# Reading the interface of a minibinder for a DUF2116 Zn-ribbon protein

The surface covered by this binder is a mostly helical patch on a DUF2116 family Zn-ribbon domain-containing protein from a Bacteroidales bacterium. Hydrophobic side chains lie exposed there, with a positive charge on one side and negative charges on the other. The binder is a helical miniprotein of 90 residues.

Target sequence: MGYDKNIRKMPVCLECGNRIRYGRTDKKFCCEDCRTKHHNDLARAGRSFRNKVIAIINRNYEILDGILRMGMDSADLVDLSALGFAPGMVTSYRHIGKHDVFTCYDIKYIMTKTRIYSIVKINNLSVNLQIKTEMKDQ

Starting binder sequence: DREYFRRLLERLFRILEEYRRFSGDRDKYQRMYMKVRFLRALFEHYSRAARRGGPEARRIAEERLRRLAEELEPVAREYAARLEAARRAA

All structures and binding outcomes described here are computed predictions, not measurements.

At the start, the binder's second helix lies across the patch. Its Arg31, Met34, Lys35 and Phe38 gather around target Met70, while Leu42, His45 and Tyr46 cover the target stretch from Val78 to Leu83. From the third helix, binder Arg64 reaches target Asp76 and Asp79. Each mutant is made from, and compared with, the parent sequence, meaning the best design up to that point. Edits always refer to binder positions.

## 1. K35R+L42K

Engagement of the target is predicted to wane with K35R+L42K. In the binder's second helix, Arg35 rests on target Met70 as the lysine does. Lys42 keeps the leucine's contacts with target Asp79 and Leu83 and adds a salt bridge to Asp79, but binder His45 loses its hydrogen bond to the target backbone.

A charge beside Leu83 may cost more in shed water than the salt bridge repays, although the paired edits prevent a firm assignment. The parent sequence stays.

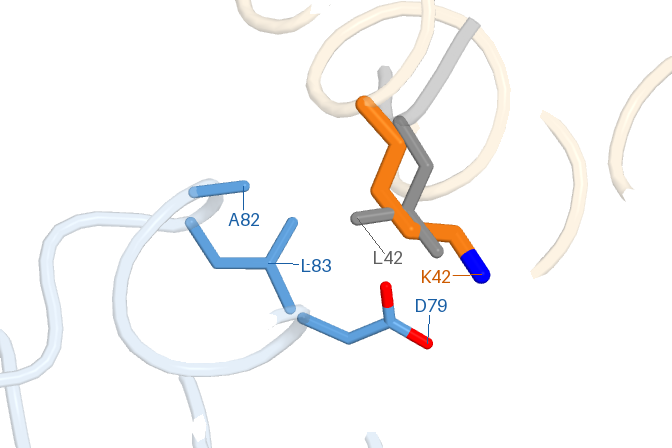
L42K is shown with target Asp79, Ala82 and Leu83; in the close-ups, the old side chain is gray, the new one orange and the target's residues blue. The close-ups each come from a single predicted structure, whose polar contacts are dashed; some don't hold up in repeat predictions, and the text doesn't count them.

## 2. H45A+V75A

The computed annotation for H45A+V75A is affinity-enhancing. Binder Ala45 still touches target Ala82, though it gives up the histidine's hydrogen bond to that residue's backbone. Binder position 75, in the third helix, has no lasting contact with the target as either valine or alanine. Binder Arg31 also gains a contact with target Gly71.

Alanine favors helices and may ease the fit at either site, but neither edit is tested alone. Both enter the parent sequence.

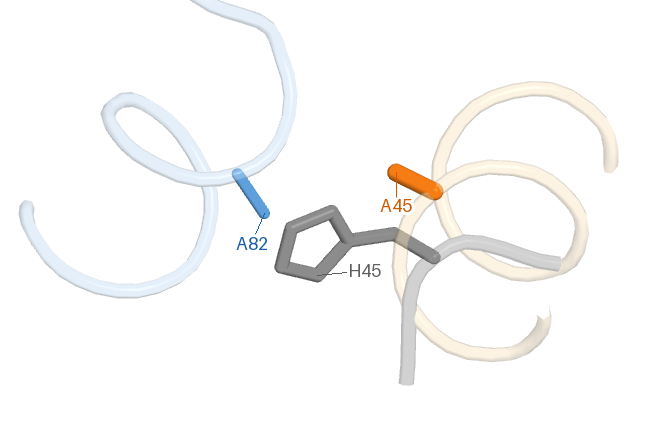
H45A is shown with target Ala82.

## 3. Y46D

The modeled complex suggests that Y46D greatly loosens binding relative to the parent sequence. Binder Tyr46 lies against target Ala82 and forms hydrogen bonds with Asp79 and the backbone of Val78. With aspartate there, the binder adopts another pose, in which Asp46 pairs with target Arg69.

Aspartate lacks the ring's reach and packing surface, and in the original pose it would bring negative charge toward Asp79. This single edit points to Tyr46 as an anchor, and the tyrosine is retained.

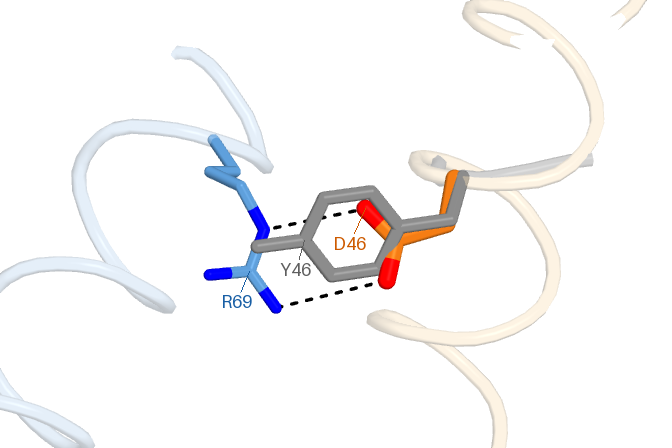
Y46D is shown with target Arg69, with the old binder laid onto the new pose.

## 4. Q30E

With Q30E, predicted binding goes up. Binder Gln30, early in the second helix, only grazes target Arg69, whereas Glu30 forms a salt bridge with it. Glutamate has nearly the same shape as glutamine, so the likely benefit is a complementary charge supplied at the same reach. Q30E joins the parent sequence.

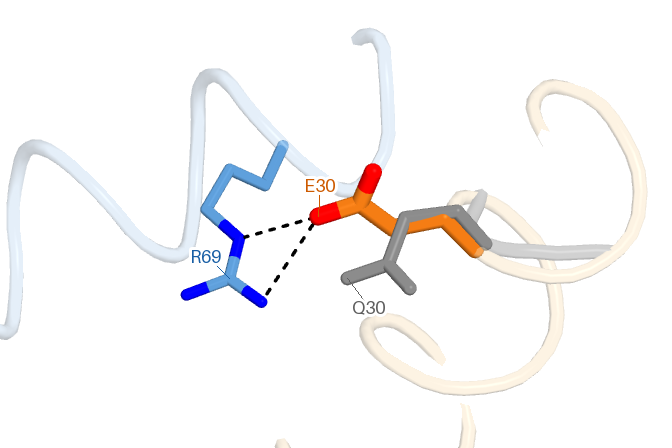
Q30E is shown with target Arg69.

## 5. F38I+R64E

There is reason to expect that F38I+R64E makes binding much weaker. In the parent sequence, Phe38 spans target Met70 and Leu83, while Arg64 pairs with target Asp76 and Asp79 and leans on Val78. The mutant cannot be placed reliably on the target, so its contacts cannot be read.

Isoleucine offers less surface than an aromatic ring, and glutamate would face like charges. Either could explain the result, and neither edit is kept.

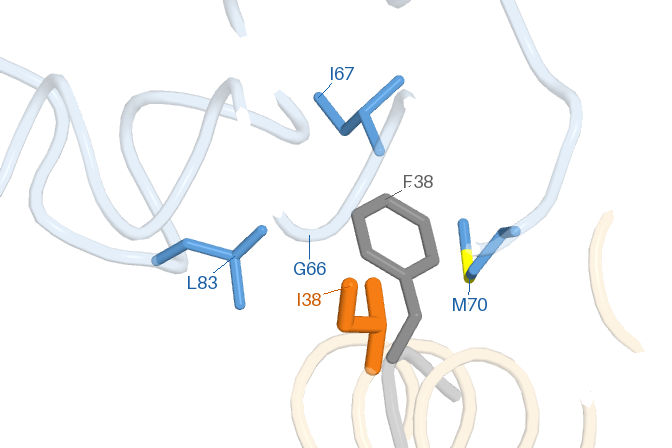
F38I is shown with target Gly66, Ile67, Met70 and Leu83.

## 6. M34Y+F38Y

Modeled engagement of the target intensifies with M34Y+F38Y. Binder Tyr34 preserves the methionine's contacts with target Arg69 and Met70 and extends to Gly66. One helical turn along, Tyr38 covers target Met70 and Leu83 as the phenylalanine does. Binder Arg31 loses its contact with target Gly71.

Glycine has no side chain, so it leaves room for a flat ring to settle against the target helix. That may contribute, but the improvement belongs to the pair, and both tyrosines pass into the parent sequence.

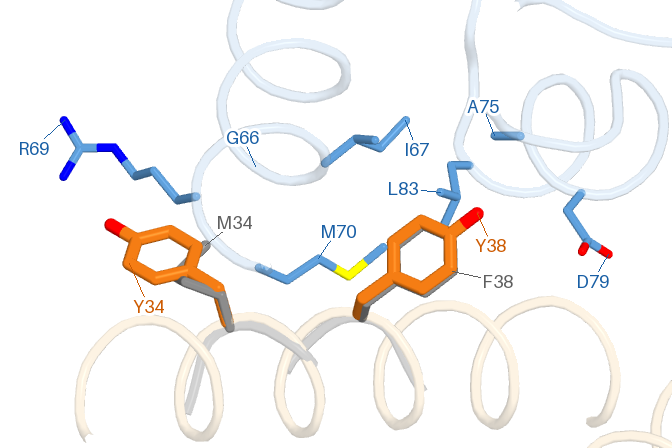
F38Y and M34Y are shown with target Gly66, Ile67, Arg69, Met70, Ala75, Asp79 and Leu83.

## 7. K35A

The predicted annotation for K35A is roughly affinity-neutral. Binder Ala35 still reaches target Met70, and binder Tyr38 picks up a contact with target Ile67. The lysine's long chain and charge therefore seem dispensable: a residue can sit in the interface without contributing much that alanine cannot. With no clear gain, the parent sequence keeps Lys35.

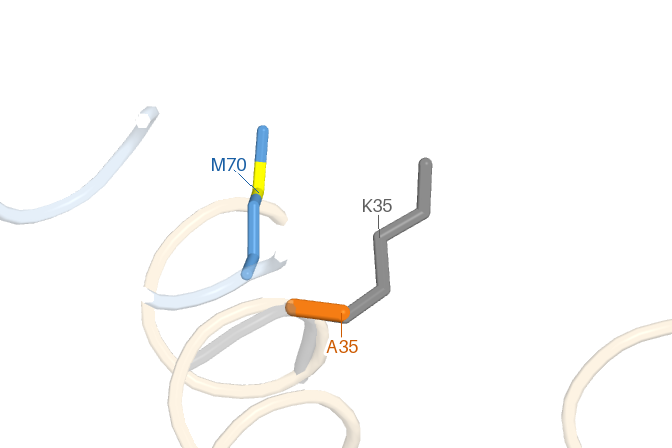
K35A is shown with target Met70.

## 8. Y34D+A41W

Compared with the parent sequence, Y34D+A41W loosens binding sharply in the modeled complex. Binder Asp34 touches only target Met70, giving up the tyrosine's contacts with Gly66 and Arg69. Further along the same helix, Trp41 presses against target Ile63 and Leu83, where alanine only brushes Leu83. The salt bridge from binder Glu30 to target Arg69 disappears, as does the contact between binder Lys35 and target Met70.

A short, charged side chain is probably a poor cover for Met70, and the bulky tryptophan may also shift the helix. Both edits are dropped.

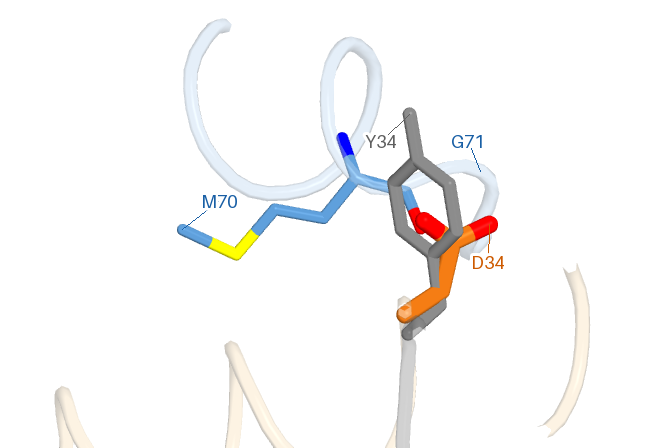
Y34D is shown with target Met70 and Gly71, with the old binder laid onto the new pose.

## 9. L39Y

For L39Y, predicted binding stays about where it is. Although position 39 is in the binder's second helix, neither leucine nor tyrosine there holds a contact with the target. Elsewhere, binder Tyr46 gains packing against target Asp79, while binder Arg64 lets go of target Asp76 and Val78. The contacts do not explain why these shifts make so little difference. The parent sequence keeps Leu39.

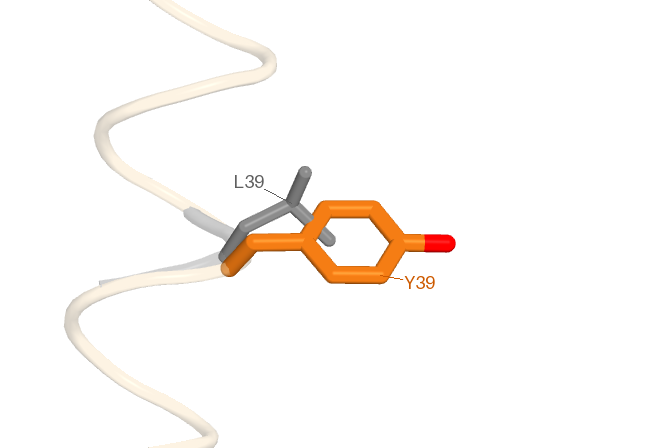
L39Y is shown with the old binder laid onto the new pose and no target residue close enough to draw.

## 10. K35I+R64K

K35I+R64K can be expected to make binding far weaker. Binder Ile35 maintains the contact with target Met70. Lys64 pairs with target Asp79 but lacks the arginine's contacts with Asp76 and Val78. In addition, binder Tyr34 leaves target Gly66, binder Tyr46 loses a hydrogen bond that it makes to the backbone of target Asp79 in the parent sequence, and binder Arg20 comes near the like charge of target Arg69.

Arginine's broad guanidinium group can span neighboring carboxylates more easily than lysine's amine. That makes R64K a suspect, though the branched isoleucine could also disturb the helix. Neither edit is adopted.

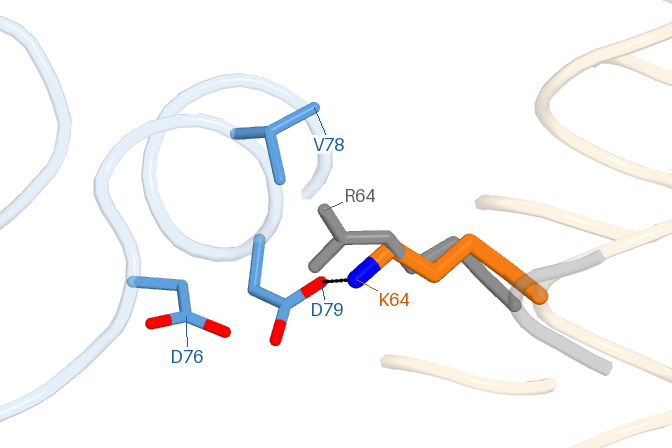
R64K is shown with target Asp76, Val78 and Asp79.

## 11. D1M+K35A

Predicted engagement of the target persists essentially unchanged with D1M+K35A. Position 1, at the binder's loop-like tip, stays clear of the target as either residue. Binder Ala35 again touches target Met70, and binder Tyr38 again gains target Ile67, echoing mutant 7. The parent sequence is left as it is.

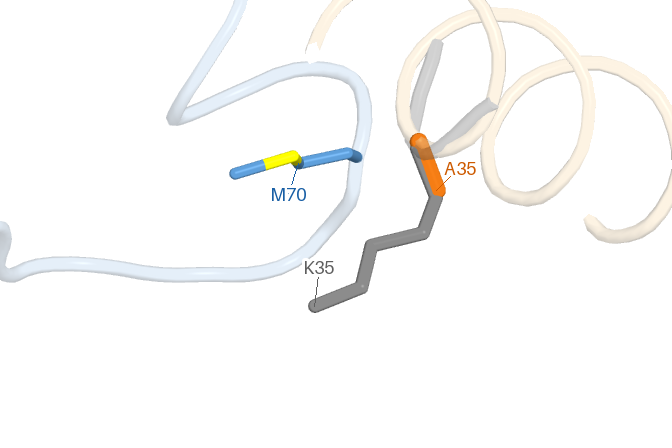
K35A is shown with target Met70.

## 12. R26A+D27K

R26A+D27K is annotated as about affinity-neutral in the prediction. Both positions lie near the beginning of the binder's second helix and make no sustained contact with the target before or after. Their charges probably face solvent, where changing them matters little. The edits are not carried forward.

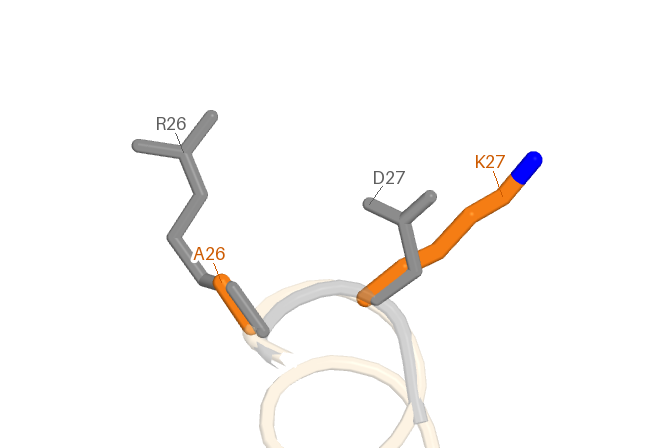
R26A and D27K are shown with no target residue close enough to draw.

## 13. I60M+R66E

The modeled complex suggests that I60M+R66E does not appreciably change binding. In the binder's third helix, Met60 only skims target Val78, just as the isoleucine does, and position 66 remains out of contact despite its reversed charge. Neither edit builds new interface, and the parent sequence stands.

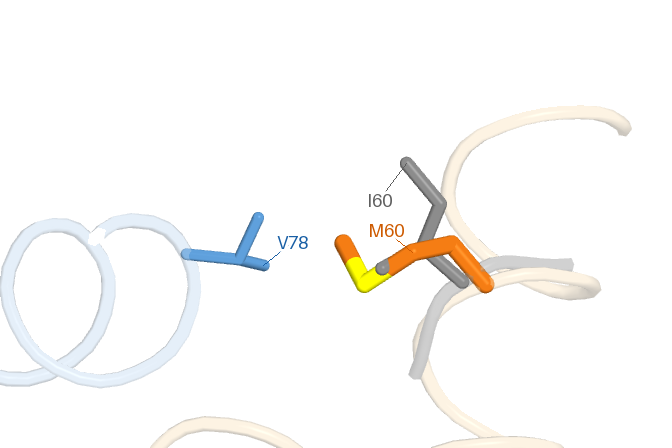
I60M is shown with target Val78.

## 14. E30Y+R64H

With E30Y+R64H, computed binding goes down. Binder Tyr30 scarcely meets target Arg69, so that salt bridge is gone. Binder His64 still lies against target Val78 but pairs with neither Asp76 nor Asp79, as might be expected of a shorter, mostly uncharged side chain. Binder Tyr34 also loses target Gly66, and binder Tyr46 loses its bond to the backbone of target Asp79.

Binder Arg67 steps in to pair with target Asp79, and binder Arg31 touches target Gly71, but these gains apparently fall short. The parent sequence retains Glu30 and Arg64.

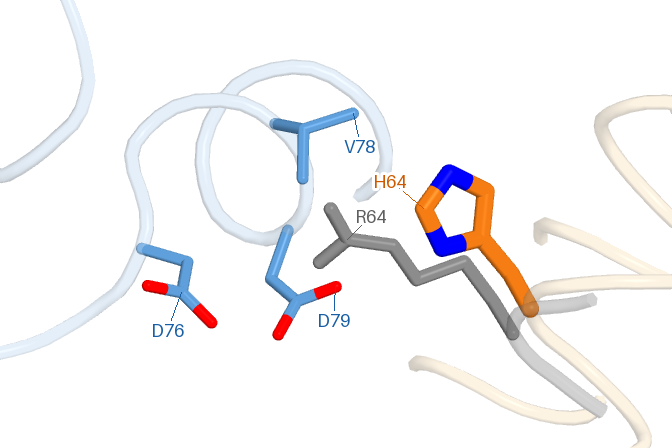
R64H is shown with target Asp76, Val78 and Asp79.

## 15. E30D+Y34V

There are grounds to expect weaker binding from E30D+Y34V. Binder Asp30 has the glutamate's charge but is one carbon shorter, and it no longer holds target Arg69. Binder Val34 touches the same target residues as the tyrosine, namely Gly66, Arg69 and Met70, though presumably over a smaller area.

The missing salt bridge fits the lesson of mutant 4, but valine's size and low helix propensity may share the cost. Both edits are set aside.

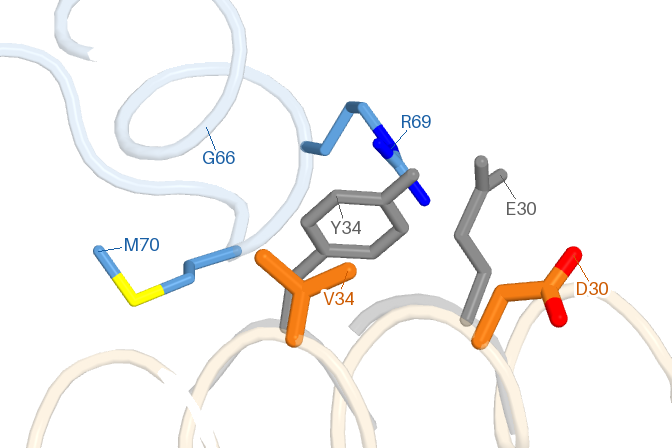
Y34V and E30D are shown with target Gly66, Arg69 and Met70.

## 16. E70R

Engagement of the target is predicted to remain much the same with E70R. Binder position 70, in the third helix, has no regular partner on the target as glutamate or as arginine, which probably explains why reversing its charge does so little. The parent sequence keeps Glu70.

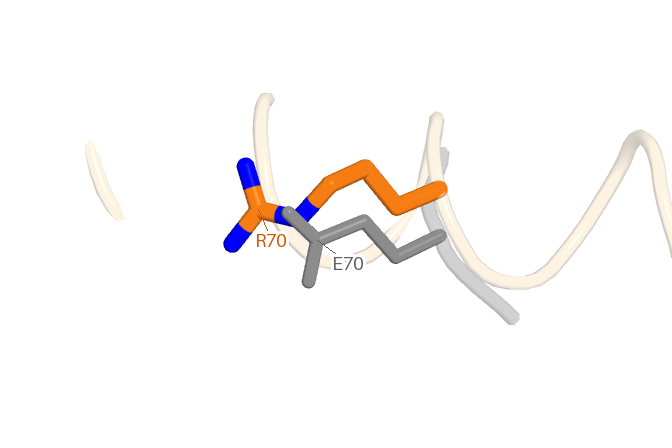
E70R is shown with no target residue close enough to draw.

## The final design

The best design overall is mutant 6, which carries Q30E+M34Y+F38Y+H45A+V75A. It is predicted to bind far better than the starting design, and its interface is modeled with confidence.

Final binder sequence: DREYFRRLLERLFRILEEYRRFSGDRDKYERMYYKVRYLRALFEAYSRAARRGGPEARRIAEERLRRLAEELEPAAREYAARLEAARRAA

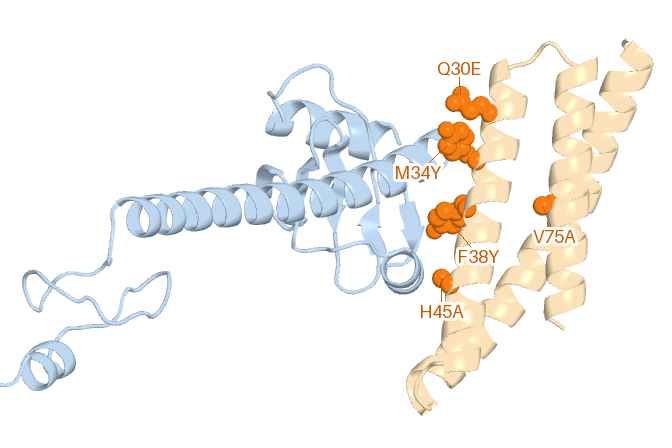
The whole final complex is shown with the target in pale blue, the binder in pale orange and the side chains that differ from the start as orange spheres.

## What this target wants from a binder

The predictions favor a helix that lays aromatic side chains across the hydrophobic center of the patch. Binder Tyr34 covers target Gly66, Arg69 and Met70, and binder Tyr38 spans target Met70 and Leu83. Binder Tyr46 combines packing on target Ala82 with hydrogen bonds to target Val78 and Asp79. Between them, the favored design has a nonpolar leucine at binder position 42 and a small alanine at 45. Binder Arg31 and Lys35 also flank target Met70, though alanine serves about equally well at 35.

On either side, the predictions favor complementary charges with enough reach: glutamate at binder position 30 for target Arg69, and arginine at binder position 64 for target Asp76 and Asp79. The case for Glu30 rests on a single edit, while that for Arg64 comes from paired edits.

The clearest thing to avoid is aspartate at binder position 46. Mutants that shrink the rings at 34 or 38, put lysine at 42 or tryptophan at 41, or replace Glu30 or Arg64 also fare worse in the predictions, though each carries a second edit. Edits confined to positions away from the interface bring little predicted gain.